# Mutating a minibinder against a TlpA family disulfide reductase

The binder covers a surface made mostly of loops: the target's N-terminal segment, a tryptophan-cysteine-proline patch, and two stretches with exposed backbone. The target is a TlpA family protein disulfide reductase from Oceanirhabdus seepicola, and the binder has 72 residues.

Target sequence: MLSAPKSTDTTIGEFKAQDIFGNEITENIFMDYDLTLVNIFTTWCSPCVAEIPHLAEIDSEMEGKGVNVVGIVMDVNDKGSINEEKLAKANAIAKKTGAEFEFIIPDDALRKSRLKGISAYPETFFVDSKGNIIGDAYVGARSKEEWIKIIEKELKSIKE

Starting binder: GREELKKLIKEKLRELVKKYFGVSDVDIKVENVDNPDLVLATIVSKTSEPEPVTYIIDVKKFFKMAEELEKQ

Backbone model:
């Protein structure tokens, strides 16, 4: 599998962001699940949008296994404040793809840490219930079947 | 030009894939999109991925990231 070098010694850290509906989102969202798939995307990224329906199905189907999905939409506030056109586009993507999982608009803490230096989309990584970043980071869009294989591998690594 | 840029990105991608994954047998396609700051990349690896992997690259950030990795 094509993946970035492993960075498993890093935690996601504390953050105070919001979702596309204006709800506050913090690192506490990870506590309720064994494993959270974090998908980093932009509103202009066609391969990102193409895979989001697969992730939406996974979020629904694997919740009972302690798996959650969240998205981070990078371009809604990448010029310092929320861009209303990009926000509307992010909302349209959620409706079009059937995504019911969180679309997080990152804060400065995330942008200065885990999100720093990202040059290609989508990028996906995994967080455990304690906020630790585990396993590989994955660049590029994948099928539902491939994501399930990856998720089961990462879930197994946590339980061992 | 633009075609030279695509070739440079393709070459750098091949280098990074080989360096970080040890895989030399990859087919890489780089395509223009409407936004000149971006390119679409598709990577096919006979040994690493059962399916093509597609993603968008921000050209300036990509070369900045690649330069920083070479310093390590």
């Amino acid at each position: 599998m094509l993946s970035a070098p492993k960075s498993t010694d890093t935690t996601i850290g504390e953050f105070k962001a919001q979702d596309i509906f204006g709800n506050e989102i913090t690192e506490n969202i990870f506590m309720d699940y064994d494993l959270t798939l974090v998908n980093i995307f932009t509103t202009w990224c066609s391969p990102c949008v193409a895979e989001i329906p697969h992730l939406a199905e996974i979020d629904s189907e694997m919740e009972g296994k302690g798996v959650n999905v969240v998205g981070i939409v990078m371009d809604v506030n990448d010029k310092g404040s929320i861009n209303e056109e990009k926000l509307a586009k992010a909302n349209a993507i959620a409706k079009k793809t059937g995504a019911e999982f969180e679309f997080i608009i990152p804060d400065d803490a995330l942008r200065k840490s885990r999100l720093k230096g990202i040059s290609a989309y989508p990028e996906t990584f995994f967080v455990d219930s304690k906020g630790n970043i585990i396993g590989d980071a994955y660049v590029g869009a994948r099928s539902k079947e491939e994501w399930i294989k990856i998720i089961e591998k990462e879930l197994k690594s946590i339980k061992e | 030009g633009r075609e030279e840029l695509k070739k440079l990105i393709k070459e750098k991608l091949r280098e990074l894939v080989k360096k970080y994954f040890g895989v030399s047998d990859v087919d890489i396609k780089v395509e223009n999109v409407d936004n000149p700051d971006l390119v679409l990349a598709t990577i096919v690896s006979k040994t690493s991925e059962p399916e093509p992997v597609t993603y968008i690259i921000d050209v300036k950030k990509f070369f900045k990231m690649a330069e920083e990795l070479e310093k390590q």

Binder strand 3 runs across this surface, with T54, I56 and D58 making backbone hydrogen bonds to target A141, Y121 and S119, respectively. All structures and effects on binding here are computed predictions, not measurements. Each mutant is made from the running best, initially the starting binder, and all mutations are in the binder.

## 1. E49V

Loop residue E49 rests against target M1 and L2 and forms a salt bridge with R142. Relative to the running best, E49V makes the predicted interaction weaker, so it is dropped.

Valine finds no lasting contact, and binder neighbours S48 and P50 lose theirs. Removing the charge that pairs with R142 is a plausible cause.

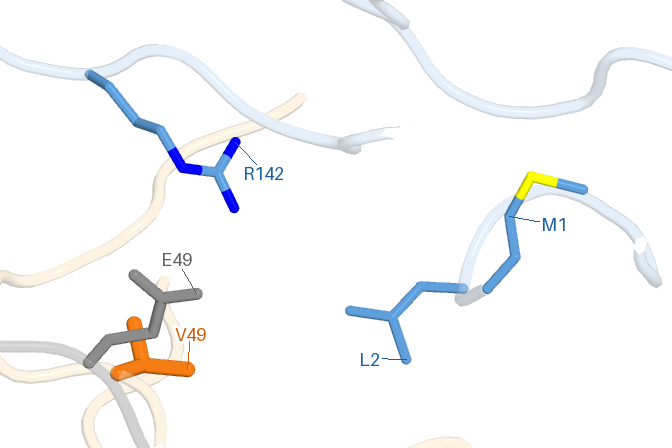
E49V near target M1, L2 and R142, with the old side chain gray, the new one orange and target residues blue. These views use one predicted model apiece and draw its polar contacts as dashes; the text counts only contacts that most of the models share.

## 2. S48K and I57Y

Loop residue S48 contacts target M1, while I57 on strand 3 grazes target S119 and A120. For this mutant, predicted binding deteriorates sharply.

The binder can no longer be placed reliably. A bulky tyrosine might disturb the strand's backbone pairing, but either mutation could be responsible.

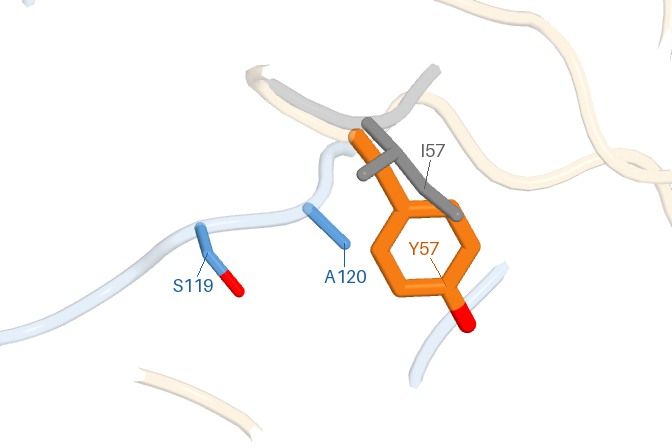
I57Y laid onto the earlier design's pose, beside target S119 and A120.

## 3. E49P and F62Q

E49 holds the salt bridge to target R142, and F62 on helix 2 just reaches target S119. Modelled binding after these mutations is far weaker.

No dependable binding arrangement emerges. Proline removes a charge and restricts the loop, while glutamine may weaken the binder's own packing; their effects cannot be separated.

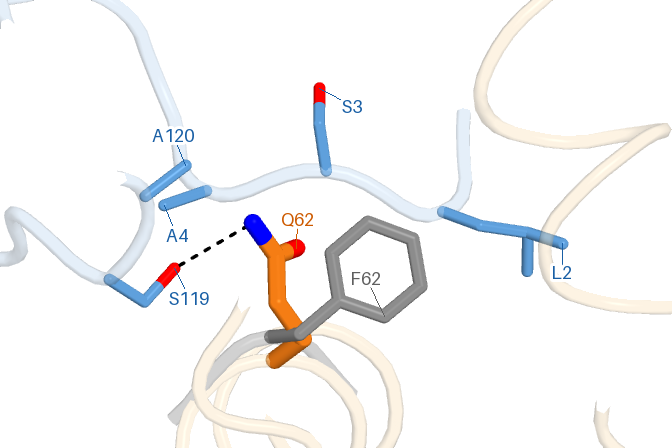
F62Q with target L2, S3, A4, S119 and A120.

## 4. Y20R and E51Y

Y20 on helix 1 brushes target P5. Loop residue E51 hydrogen-bonds to target S143, close to the like charge of target E146. The prediction is a large loss of binding versus the running best.

The complex is too uncertain to read contacts from. Any relief of charge repulsion seems outweighed, perhaps by losing the S143 bond or by the change at position 20.

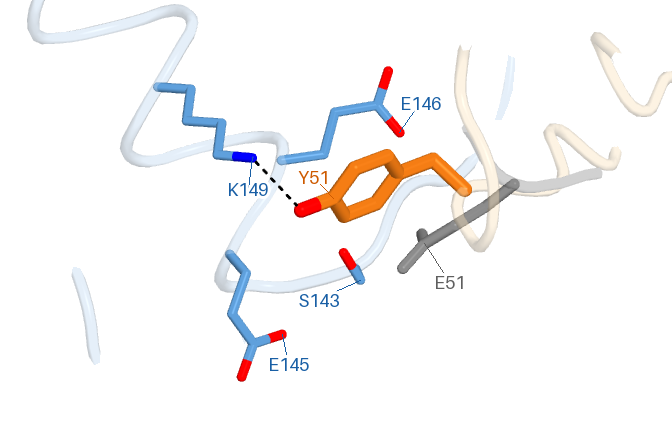
E51Y with target S143, E145, E146 and K149.

## 5. E49K and P52K

E49 pairs with target R142, and P52, in the same loop, lightly touches target A141. Together, the two lysines make the predicted interaction weaker.

K49 has no stable partner, and K52 only skims target A141, R142 and E146. Neighbouring loop contacts go too, including E51's bond to target S143. Positive charge near R142 may be unwelcome.

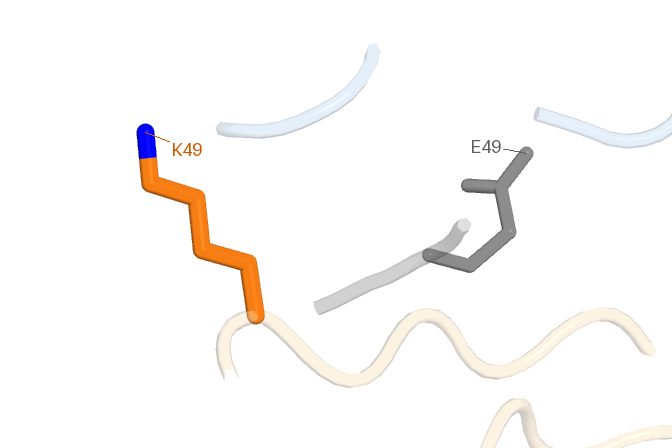
E49K with the old binder laid onto the new pose and no target residue close enough to draw.

## 6. S48G and V53H

S48 lies against target M1, and V53 on strand 3 against target L2 and G140. For this mutant, binding is expected to deteriorate greatly.

There is no trustworthy placement of the binder. Histidine may be too large and polar for the valine's site, or glycine may loosen the loop.

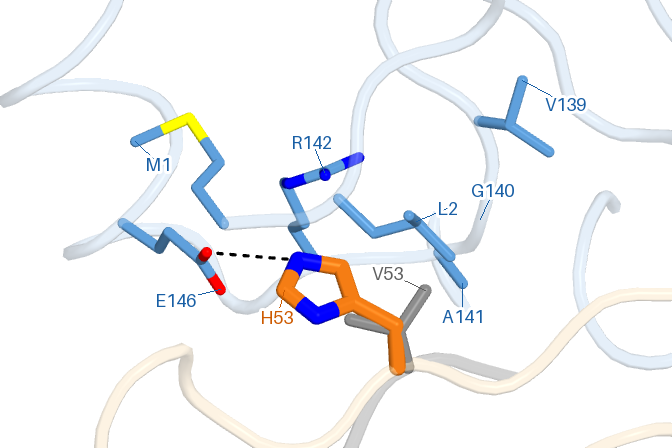
V53H with target residues including L2, G140 and R142.

## 7. Y55F

Y55 on strand 3 sits on target A120, V139 and G140. Predicted binding after Y55F improves, and this becomes the running best.

Phenylalanine keeps the same partners, which suggests that this nonpolar patch wants the ring and has little use for the hydroxyl. The contacts of S48 with target M1 and P50 with target E146 disappear, so they look dispensable.

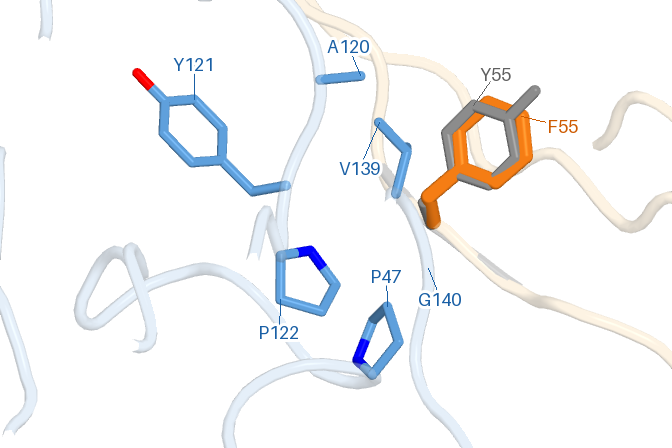
Y55F with target residues including A120, V139 and G140.

## 8. F21Q and L40E

In the running best, F21 on helix 1 leans on target M1 and L2, and L40 on strand 2 on target P47. Computed binding improves with this pair, and both mutations are carried forward alongside Y55F.

Q21 contacts target L2 and S3 and hydrogen-bonds to S3, whereas E40 hardly reaches P47. The new hydrogen bond is an attractive explanation, but neither mutation is tested alone.

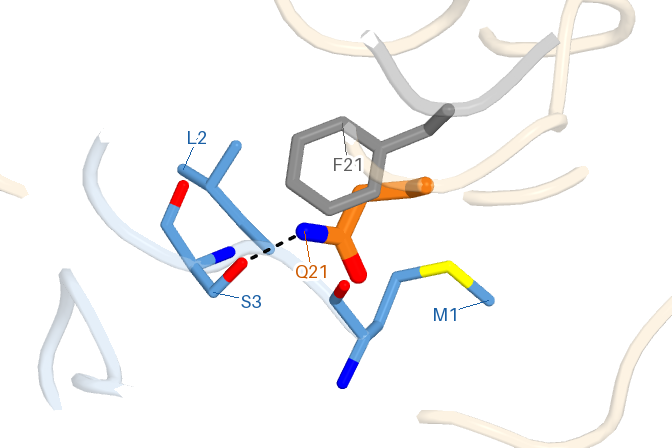
F21Q beside target M1, L2 and S3.

## 9. V17L

V17 on helix 1 now makes only glancing contact with target L2. Relative to the running best, V17L makes the predicted interaction neither stronger nor weaker, and it is not kept.

The longer leucine does settle against L2, but that extra contact with a potentially mobile chain end apparently adds little.

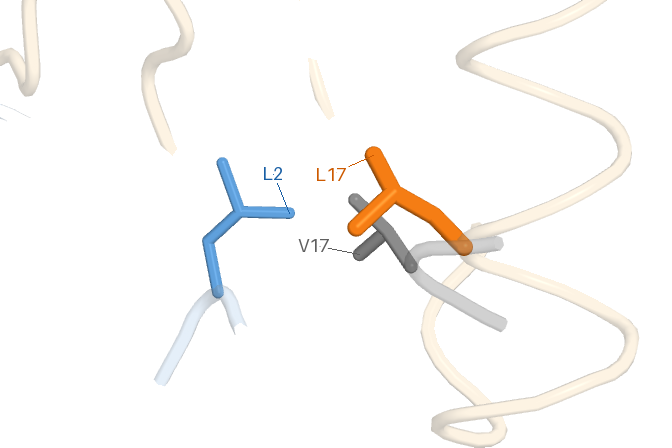
V17L beside target L2.

## 10. V17L and E49Y

V17 grazes target L2, while E49 has no persistent target contact in the running best. For this mutant, modelled binding stays about the same.

L17 fails to hold L2 this time, and Y49 only brushes target R142. With the starting salt bridge already absent, replacing E49 presumably costs little.

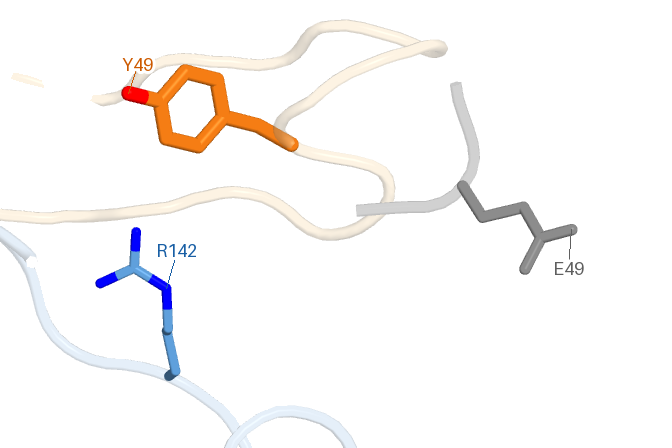
E49Y near target R142, with the old binder laid onto the new pose.

## 11. E49Y and D58L

E49 has no regular target partner, and D58 on strand 3 makes a backbone hydrogen bond to target S119. Predicted binding after both mutations remains comparable, so the running best stands.

Y49 meets target M1. L58 keeps the backbone bond, which needs no particular side chain, and adds packing against target W44, S119 and Y121. The contacts do not explain why no gain follows.

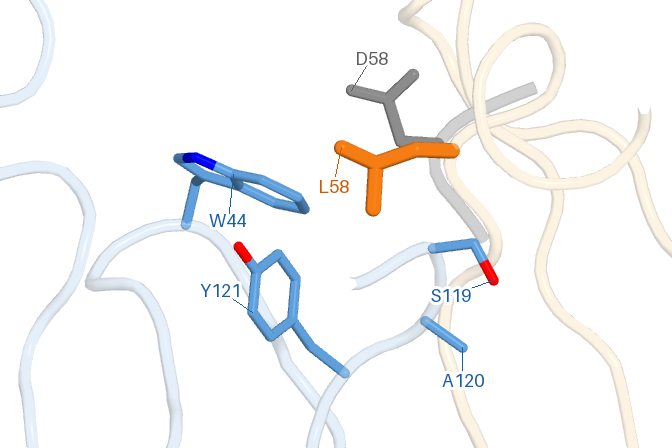
D58L with target W44, S119, A120 and Y121.

## 12. V17L and D58L

V17 lightly touches target L2, and D58 pairs with the backbone of target S119. Here, computed binding deteriorates versus the running best.

L58 retains the bond and contacts target W44 and Y121, while L17 has no lasting contact. Binder L38 loses target W44, and V53 loses target G140, although E40, P50 and E51 gain contacts with target W44, E146 and the S143 backbone, respectively. The combination may shift the binder into a poorer fit.

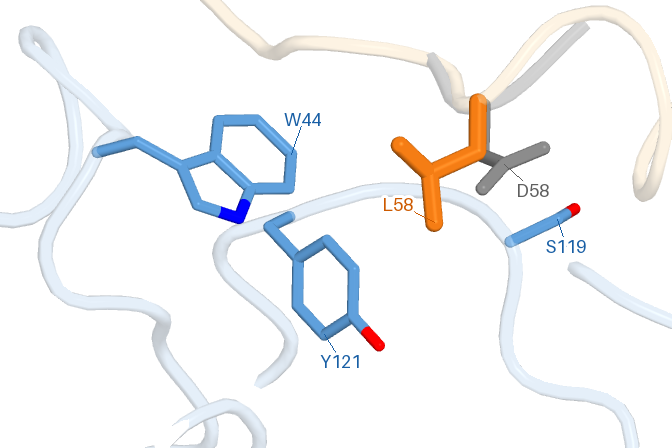
D58L with target W44, S119 and Y121.

## 13. K61P

K61 on helix 2 rests against target S119. K61P makes the predicted interaction much weaker than that of the running best.

The S119 contact is gone. Proline also lacks the amide hydrogen used in helical bonding, so it may distort the helix just after the binding strand.

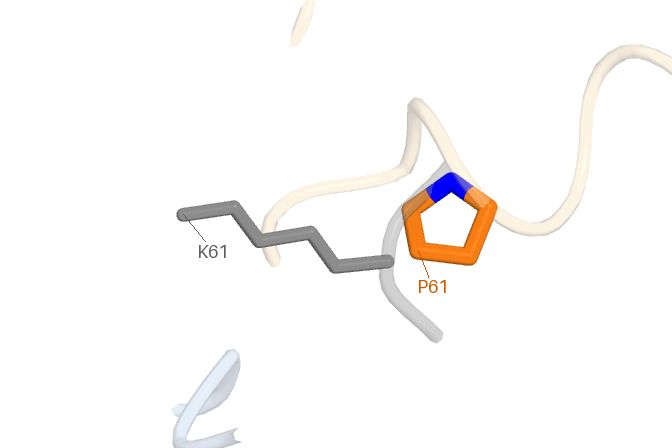
K61P with the old binder laid onto the new pose and no target residue near enough to draw.

## 14. D58L

D58, which bonds to target S119 through its backbone, is now changed alone. For this mutant, binding is expected to persist roughly unchanged, and the mutation is not kept.

Leucine preserves the bond and lies against target S119 and Y121. The backbone seems to matter more here than the side chain.

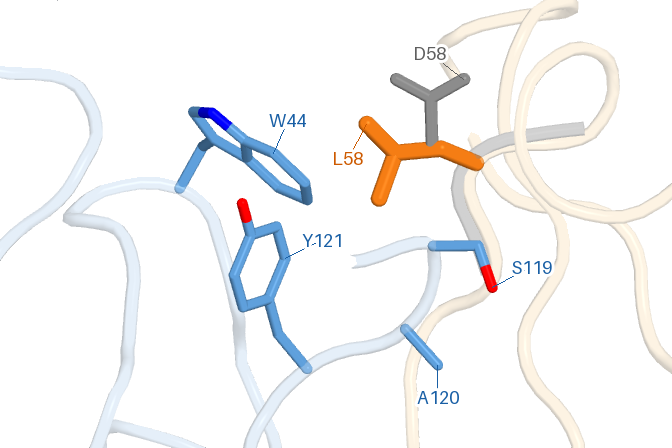
D58L beside target W44, S119, A120 and Y121.

## 15. E49Y

E49, disengaged from the target in the running best, is also changed alone. Modelled binding after E49Y remains comparable, and glutamate stays.

Tyrosine finds no stable partner either, which fits a position now peripheral to the interface. E51 gains a hydrogen bond to the backbone of target S143, without evident benefit.

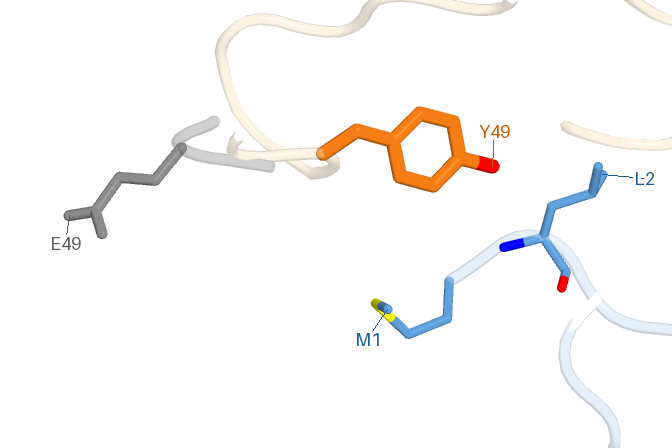
E49Y near target M1 and L2, with the old binder laid onto the new pose.

## 16. I56L and K61H

I56 on strand 3 nestles against target W44, C45 and P47 and bonds to the Y121 backbone, while K61 contacts target S119. Predicted binding falls steeply versus the running best.

L56 keeps all those contacts, but H61 scarcely reaches S119. That echoes K61P, although leucine's different branching could also spoil the fit.

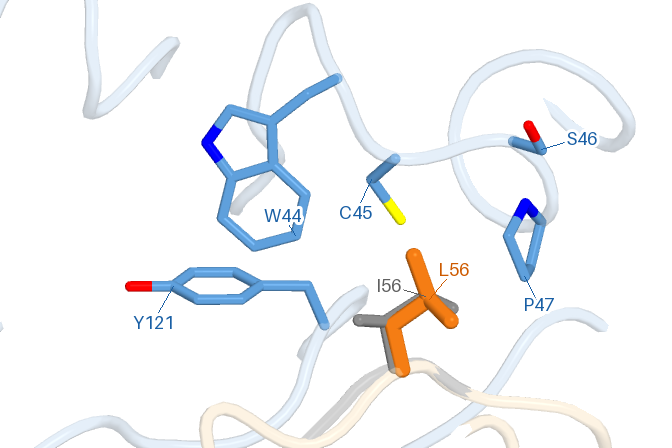
I56L with target W44, C45, S46, P47 and Y121.

## What this target wants from a binder

The best design overall is mutant 8, carrying F21Q, L40E and Y55F. It is predicted to bind far better than the start, with a confidently modelled interface.

Final binder: GREELKKLIKEKLRELVKKYQGVSDVDIKVENVDNPDLVEATIVSKTSEPEPVTFIIDVKKFFKMAEELEKQ

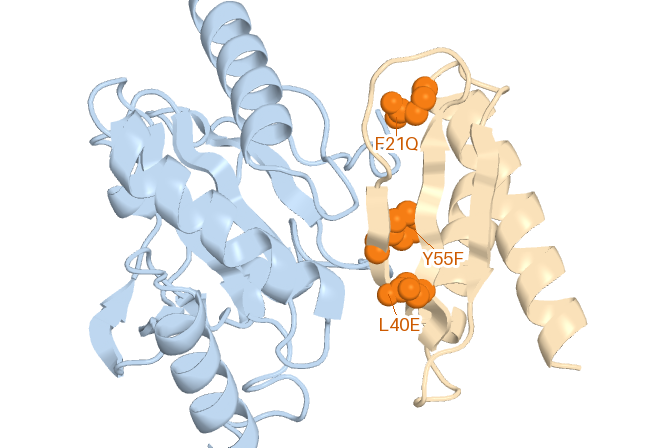
The final complex, with the target pale blue, the binder pale orange and the side chains changed by F21Q, L40E and Y55F as orange spheres.

The predictions favor a strand that pairs with the target's backbone through binder positions 54, 56 and 58. Its packing side chains are mostly nonpolar: valine at 53 against target G140, phenylalanine rather than tyrosine at 55 over A120 and V139, and isoleucine at 56 on the W44, C45 and P47 patch. Binder L38 and I43 add contacts with target W44 and L2, while Y20 and L69 cover target P5.

Around that strand, the favored design has lysine at 61 against target S119, glutamate at 51 bonded to target S143, and glutamine at 21 bonded to target S3, the last tested only together with glutamate at 40.

The predictions argue against proline at 61, the I56L and K61H pair, and the double mutations tried in and around the 48–53 segment. Replacing E49 looks costly where it forms a salt bridge, while tyrosine is tolerated once it does not. Extra hydrophobic bulk at 17, 49 or 58 brings no predicted gain, and leucines at both 17 and 58 weaken predicted binding.